Sequence edits to a minibinder against a Halobaculum DUF7344 domain-containing protein

The target is a DUF7344 domain-containing protein from Halobaculum, or possibly one domain of it.

Target sequence: MTHTETTPGSAPEQLRELESGEVDDVFDLLGHPQRRYLLDALGTDAPVPIADLVDAIVEGERGARGPAPDAGRADEVKLKLFHSHLPKLEEADVVDCEYGAGTVAVDDPEKLVLMNRLRAVVAEHTT

Starting binder sequence: MDLEGKSKEEIKEILRERLRIIKKAEKKYEKKIDRYHKRLAEEAIEAAEKLLEKDEFDEETRKKFEVAIDYFDSTIIYYRKEFGENQ

Co-folded model of the target and the binder:
């Protein structure tokens, strides 16, 4: 979560310029609620286990789907994570999937910071 | 898949079976699978084959078997849903 206030050290003073295609990619990536939950779970200081990403998505959807656990829900989330979300994020150079370790690392931390800032701005104006 | 309580040999056999199934699916859907998924499957197959060659079976290795099996199960479902015959 990023604030709208300018605070020294809260983000790089200058982010690199994004190419036009990269801007389009960022908006496309932010268009799916599961990808937004996934992005919330990513950190720049260590790779994140894929199982933790699944849990983050399931937990994020709990308010939208209702309270009861769905025995097959984690499997459905894994399907989308492996075959939609991670491919899209990797194609856009946001993450690098370390298949042998079962983890996902941030590949382009500046792009992730931009995506998080855009989400925070939208959230403040949509109450 | 839950691998808790399974022996080293049981887990290896599960992965061998999944490798057989995914390789058949890769061949069956060869013309439909996009470049990204083809590369990912090739990397996952190679990693799984290397896992099967390991003699060591500590907790870290067990987790790698679990991730590989989960990936193949998910991929088989994905291929059947995206490319399978709908009747």
């Amino acid at each position: 979560m990023t604030h709208t206030e300018t605070t020294p050290g809260s983000a790089p003073e200058q982010l690199r310029e994004l190419e036009s295609g990269e801007v389009d990619d960022v908006f496309d990536l932010l268009g799916h609620p599961q990808r937004r939950y996934l992005l919330d779970a990513l950190g720049t200081d260590a790779p994140v286990p894929i199982a933790d990403l699944v849990d983050a998505i399931v937990e994020g959807e709990r308010g939208a789907r209702g309270p009861a656990p769905d025995a097959g829900r984690a499997d459905e989330v894994k399907l989308k994570l492996f075959h939609s979300h991670l491919p899209k994020l990797e194609e856009a150079d946001v993450v690098d999937c370390e298949y042998g370790a079962g983890t996902v690392a941030v590949d382009d931390p500046e792009k992730l910071v931009l995506m998080n800032r855009l989400r925070a701005v939208v959230a403040e104006h949509t109450t | 898949m839950d691998l808790e309580g399974k022996s080293k040999e049981e887990i290896k056999e599960i992965l061998r079976e999944r490798l057989r199934i995914i390789k058949k699916a890769e061949k069956k859907y060869e013309k439909k699978i996009d470049r990204y998924h083809k590369r990912l499957a090739e990397e996952a197959i190679e990693a799984a084959e290397k896992l099967l060659e390991k003699d060591e079976f500590d907790e870290e290795t067990r987790k790698k078997f679990e991730v590989a099996i989960d990936y193949f199960d998910s991929t088989i479902i994905y291929y059947r849903k995206e490319f399978g015959e709908n009747q």

All structures and binding outcomes here are computed predictions, not measurements.

The first variant carries Ser74→Ala in helix 3 of the binder. Its parent, meaning the best design so far, is the starting sequence, which cannot be placed reliably on the target. The variant ranks lower and is dropped. Its placement is also uncertain, so contacts offer no explanation.

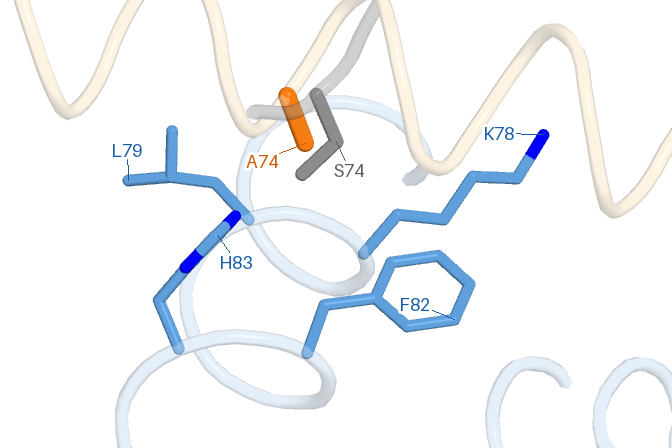
Ser74→Ala near target Lys78, Leu79, Phe82 and His83, with the old side chain gray, the new one orange and target residues blue. The close-ups each come from a single predicted structure, whose polar contacts are dashed; the text goes by what most predictions agree on, which may be fewer bonds.

Lys64→Arg changes another helix 3 residue whose contacts are undefined. Predicted binding is improved, and this variant becomes the parent. Arg64 hydrogen-bonds to the backbone of target Gly100, and its long reach and guanidinium group may help settle the binder into a pose.

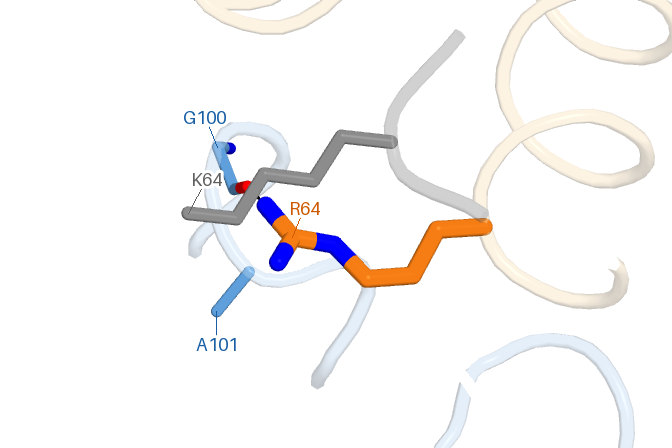
Lys64→Arg with target Gly100 and Ala101.

Leu40→Val and Lys50→Glu both lie in helix 2, where Leu40 rests against target Tyr99 and Lys50 has no lasting partner. The modelled interface improves greatly, and both edits are carried forward. Val40 still meets target Tyr99, Glu50 stays free, and binder Tyr36 gains a hydrogen bond to Tyr99. The smaller valine may let the helix seat better, though the edits cannot be credited separately.

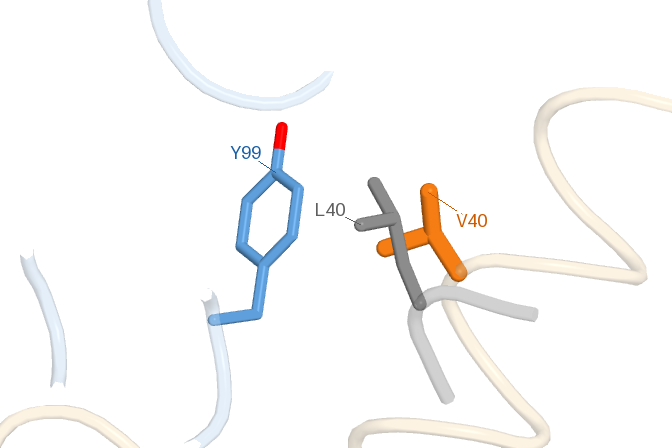
Leu40→Val with target Tyr99.

Ala44→Met in helix 2 and Lys81→Arg in helix 3 replace residues that make no consistent target contact. This variant outperforms the parent in silico and replaces it. Met44 lies against target Tyr99 and Arg81 forms a salt bridge with target Glu76, while binder Val67, Tyr71 and Thr75 give up some contacts. Either longer reach or more suitable chemistry could underlie the gain, at either position.

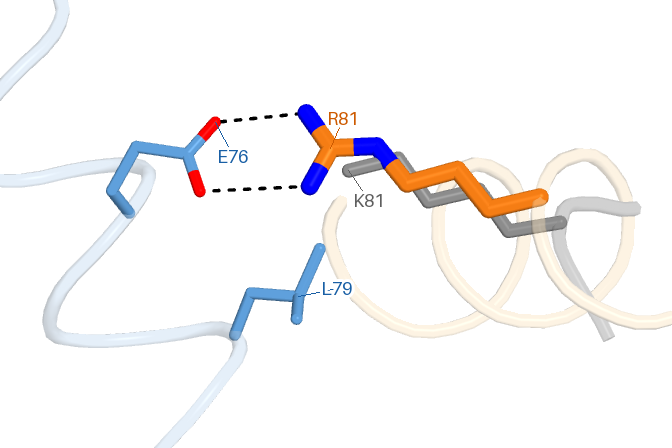
Lys81→Arg with target Glu76 and Leu79.

Ser74→Tyr enlarges a residue that now sits against target Leu79. Predicted binding is sharply reduced, so serine stays. Tyr74 touches target Asp75, Lys78 and Leu79 and hydrogen-bonds to Asp75. Despite these additions, the ring is probably too bulky for such a close approach between helices.

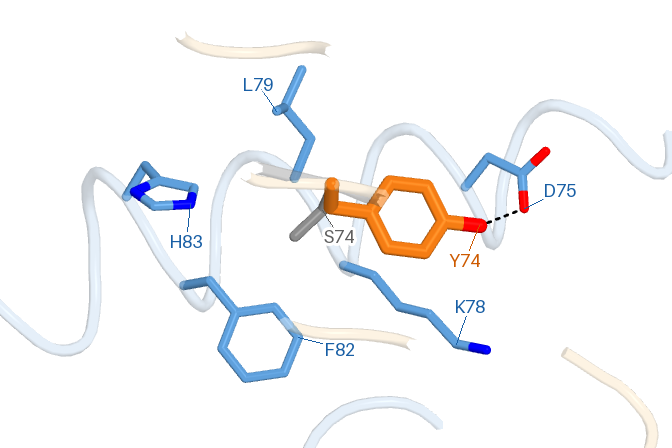
Ser74→Tyr with target Asp75, Lys78, Leu79, Phe82 and His83.

Val40→Ala and Ala47→Tyr alter helix 2 residues touching target Tyr99 and Gly100, respectively. The variant ranks lower and is set aside. Both contacts persist and the backbone of binder Thr75 bonds to target His83, but binder Arg64 loses its hydrogen bond. Tyrosine may crowd the target backbone at Gly100, although its effect is not isolated.

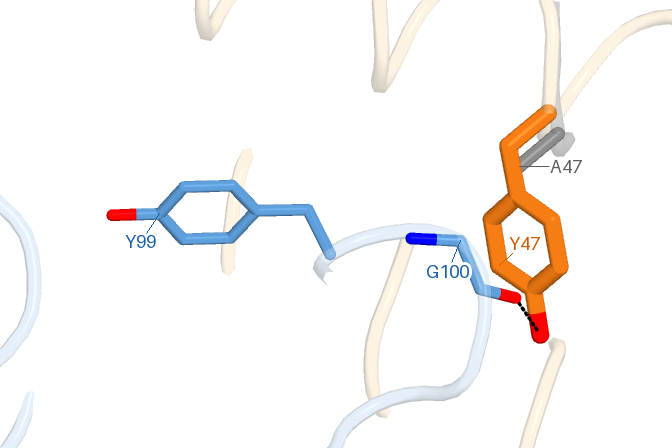
Ala47→Tyr with target Tyr99 and Gly100.

Lys6→Phe changes a loop residue that does not engage the target. Predicted binding is essentially unchanged, and the parent is retained. Phe6 also finds no partner, presumably because it is too far away.

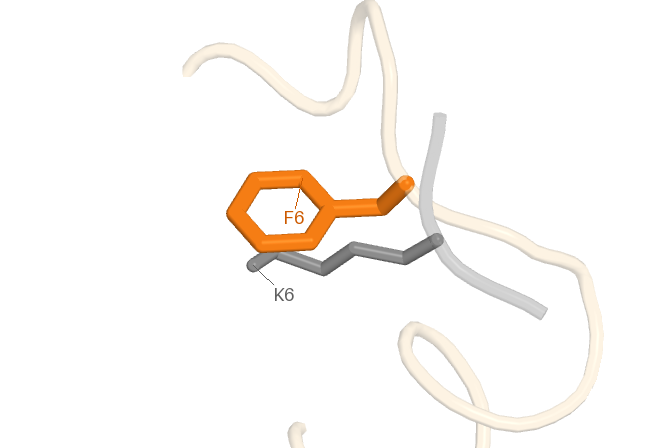
Lys6→Phe, with no target residue near enough to draw.

Glu50→Lys and Lys54→Glu swap charges in helix 2 and the following loop, neither site having a stable target contact. The variant ranks level with the parent and is not adopted. Both residues remain unengaged, and the Arg64 hydrogen bond disappears without evident cost. Restoring Lys50 so easily hints that Val40 drove the earlier gain, though Glu54 could be compensating.

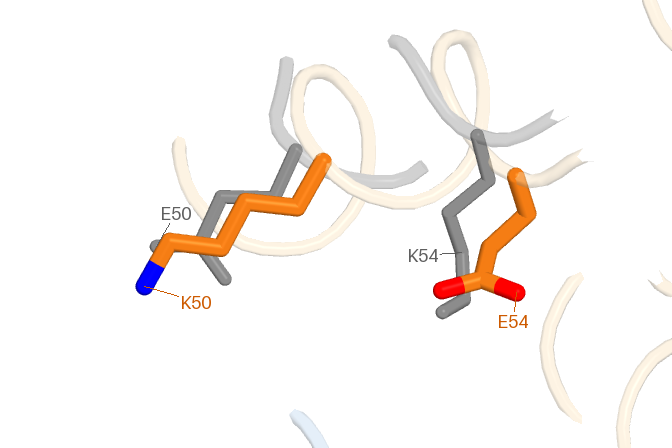
Glu50→Lys and Lys54→Glu, with no target residue within drawing range.

Met44→Gln and Arg81→Leu replace a contact with target Tyr99 and the salt bridge to target Glu76. The modelled interface deteriorates, and neither edit is kept. Gln44 still reaches Tyr99, whereas Leu81 only grazes target Leu79. Binder Tyr36, Val67 and Thr75 gain contacts, and Ala47 leaves target Gly100. A more polar neighbor for the aromatic ring, the missing positive charge, or both may be responsible.

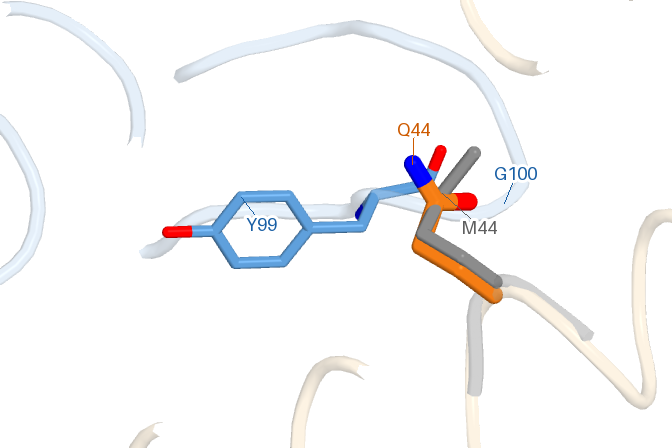
Met44→Gln with target Tyr99 and Gly100.

Val40→Ala is next paired with Val67→His in helix 3. Val40 touches target Tyr99, and Val67 touches target Ile50 and Phe82. The ranking hardly moves, so the parent stands. Ala40 keeps its contact, while His67 meets target Phe82 and Gly102 and hydrogen-bonds to the Tyr99 backbone. Binder Tyr36 and Tyr71 come against Tyr99, Met44 shifts to target Gly100, and Arg64 and Ser74 disengage, so gains and losses may cancel.

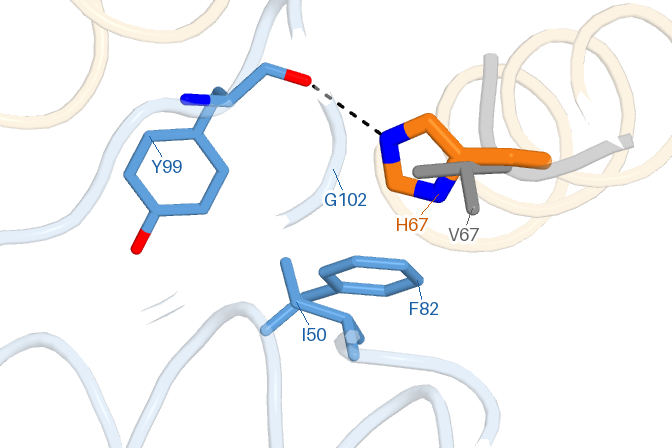
Val67→His with target Ile50, Phe82, Tyr99 and Gly102.

Met1→Pro and Ser74→Ala change the terminal residue, which brushes target Lys78, and the serine beside target Leu79. Predicted binding stays about the same, and the edits are not taken up. Both contacts are preserved. In this parent, small size appears to matter more at position 74 than the hydroxyl does.

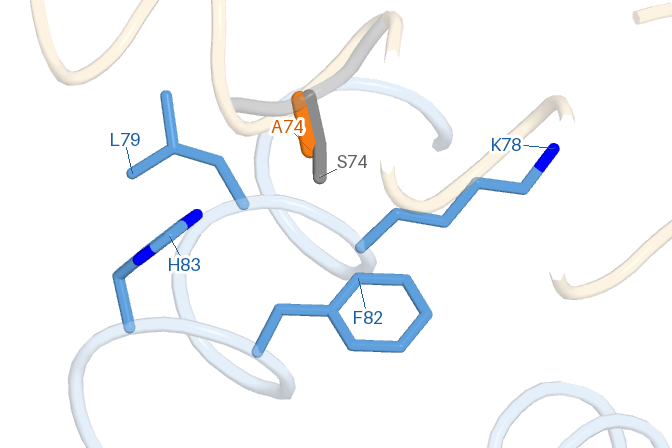
Ser74→Ala with target Lys78, Leu79, Phe82 and His83.

Glu43→Asn shortens and neutralizes a helix 2 residue in marginal contact with target Tyr99. The variant performs like the parent in silico and is passed over. Asn43 loses that contact, which probably contributed little.

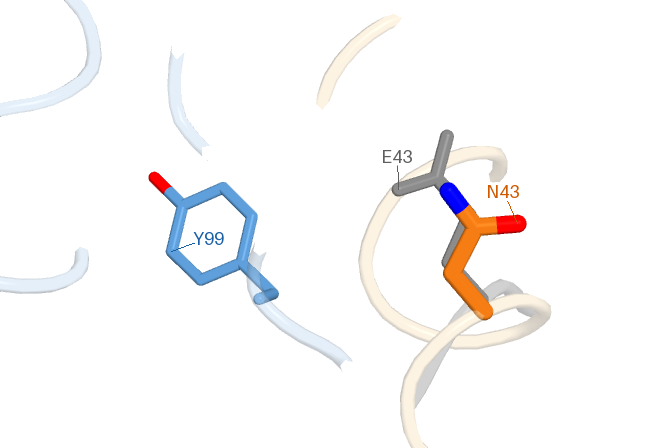
Glu43→Asn with target Tyr99.

Asp70→Pro and Arg81→Ile replace helix 3 residues that form salt bridges with target Lys78 and Glu76, respectively. This variant ranks far lower and is discarded. Both bridges vanish, with Pro70 only skimming target Lys78 and Phe82, and Ile81 skimming target Leu79. Binder Val67 gains target Gly102. Proline may also distort the helix, an effect that cannot be separated from the lost charges.

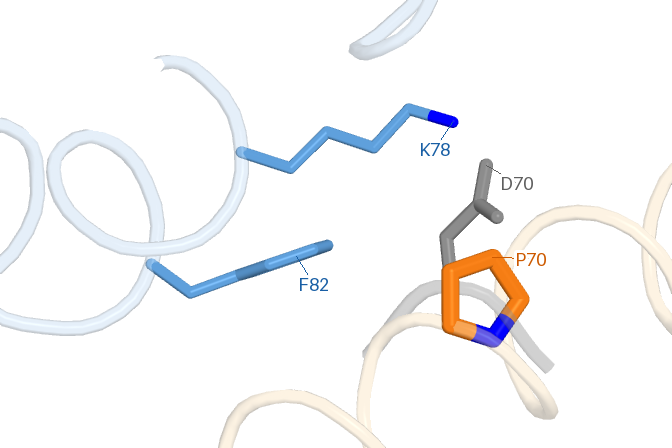
Asp70→Pro with target Lys78 and Phe82.

Val40→Ile and Arg64→Tyr alter the contact with target Tyr99 and the hydrogen bond to target Gly100. The variant underperforms in silico, leaving the parent in place. Ile40 still touches Tyr99, and Tyr64 leans on target Ala101 without the bond. Since that bond has been lost harmlessly before, extra bulk at either site is also a plausible cause.

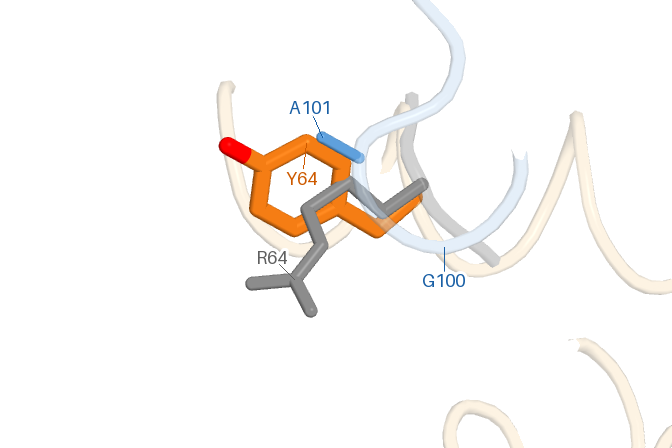
Arg64→Tyr with target Gly100 and Ala101.

Arg81→Lys changes the residue paired with target Glu76. Predicted binding shows no clear change, and arginine is retained. Lys81 makes no salt bridge and only brushes target Leu79. The bridge thus seems dispensable, which points to Met44 as the likelier source of their joint gain.

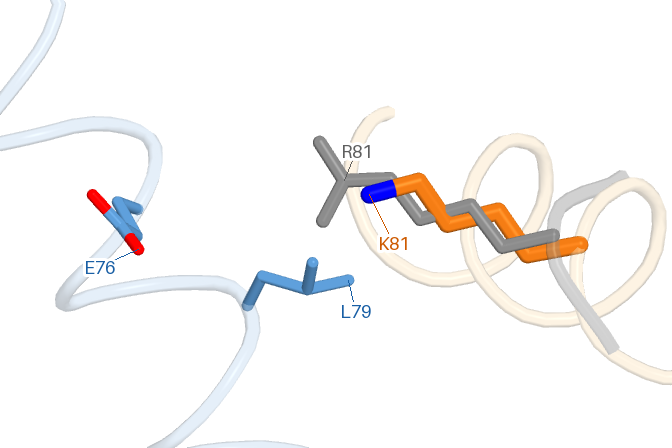
Arg81→Lys with target Glu76 and Leu79.

Tyr36→Arg in helix 2 accompanies Ile77→Val in helix 3. Tyr36 lies against target Pro87 and Glu90 and hydrogen-bonds to Glu90 and Tyr99, while Ile77 touches target Leu79. The variant ranks alongside the parent and does not replace it. Arg36 keeps the Pro87 contact and Tyr99 bond and forms a salt bridge with Glu90, and Val77 still reaches Leu79. Arginine apparently covers tyrosine's polar role.

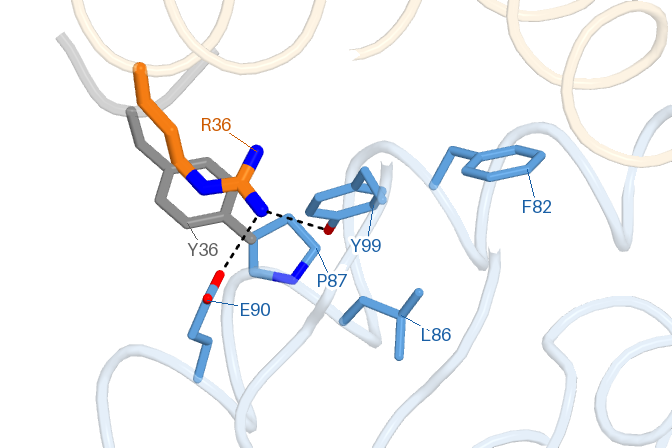
Tyr36→Arg with target Phe82, Leu86, Pro87, Glu90 and Tyr99.

Tyr36→Phe and Met44→Lys remove the hydroxyl that bonds to target Glu90 and Tyr99 and put a charge in the side chain resting on Tyr99. The modelled interface deteriorates markedly, and the variant is rejected. Phe36 retains only target Pro87. Lys44 touches Tyr99 and bonds to its backbone, while binder Arg64 and Ser74 lose their contacts. The missing hydrogen bonds at position 36 are a likely cause, though lysine may share responsibility.

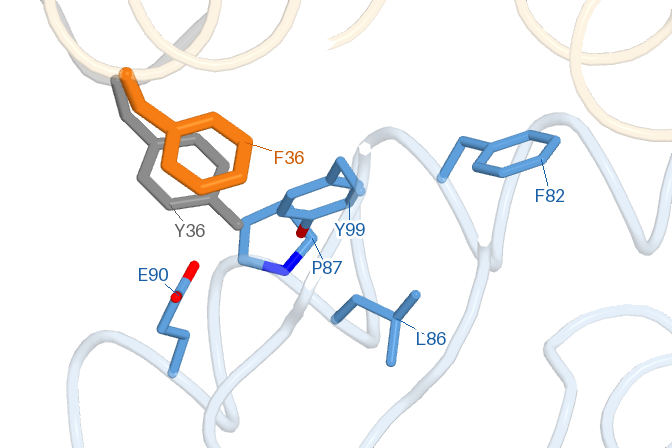
Tyr36→Phe with target Phe82, Leu86, Pro87, Glu90 and Tyr99.

Tyr71→Glu and Tyr78→Trp replace helix 3 rings that lie against target Phe82 and His83, respectively. Predicted binding is greatly reduced, and both tyrosines stay. The binder can no longer be placed with confidence. A charge beside Phe82 or a larger ring beside His83 could each disrupt the fit.

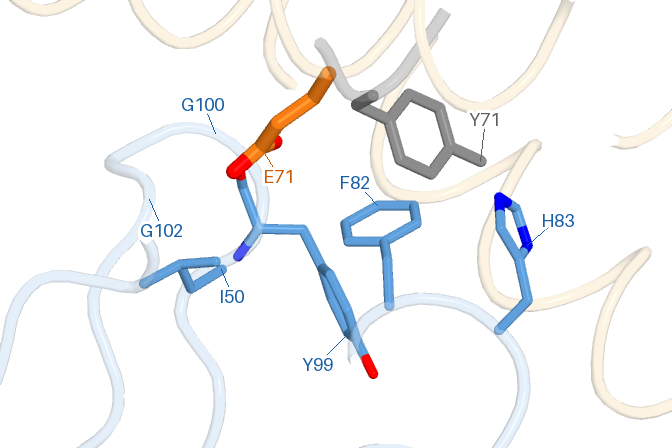
Tyr71→Glu with target Ile50, Phe82, His83, Tyr99, Gly100 and Gly102.

Thr75→Ser removes a methyl group from a helix 3 residue that touches and hydrogen-bonds to target His83. The modelled interface is about as good as before, and the parent is kept. Ser75 bonds to His83 through both side chain and backbone, and binder Tyr71 now touches His83 too. The methyl group appears unnecessary.

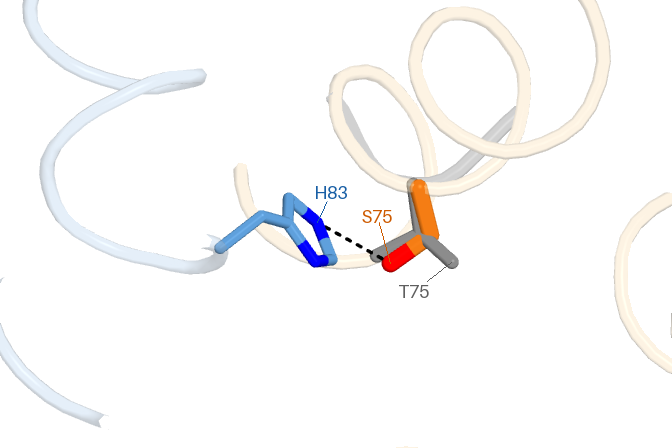
Thr75→Ser with target His83.

The best design overall carries Leu40→Val, Ala44→Met, Lys50→Glu, Lys64→Arg and Lys81→Arg. It ranks far higher than the start, and its predicted interface is confident.

Final binder sequence: MDLEGKSKEEIKEILRERLRIIKKAEKKYEKKIDRYHKRVAEEMIEAAEELLEKDEFDEETRKRFEVAIDYFDSTIIYYRREFGENQ

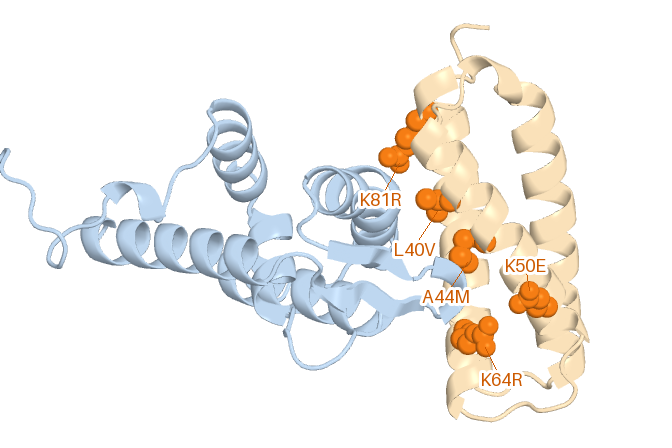
The final complex, with the target pale blue, the binder pale orange and side chains that differ from the start as orange spheres.

The predictions favor a binder that engages this target through helices 2 and 3. On helix 2, they favor a hydrogen-bond donor at position 36, tyrosine or arginine, facing target Glu90 and Tyr99. Compact Val40 and nonpolar Met44 cover Tyr99, and small Ala47 lies against target Gly100. Binder His37 and Arg39 bond to target His83 and Glu90, though neither was varied.

On helix 3, the predictions favor arginine at 64 near target Gly100, tyrosines at 71 and 78 against target Phe82 and His83, a small residue at 74 beside target Leu79, and threonine or serine at 75 for His83. Val67 and Ile77 add nonpolar contacts but appear replaceable. Asp70 complements target Lys78, and either arginine or lysine suits position 81 near target Glu76.

The clearest thing to avoid is bulk at position 74. Paired edits also argue, less directly, against large rings at 47, 64 and 78, proline at 70, a charge at 71, polar residues at 44, and purely nonpolar residues at 36 or 81. Edits away from the interface leave predicted binding about the same.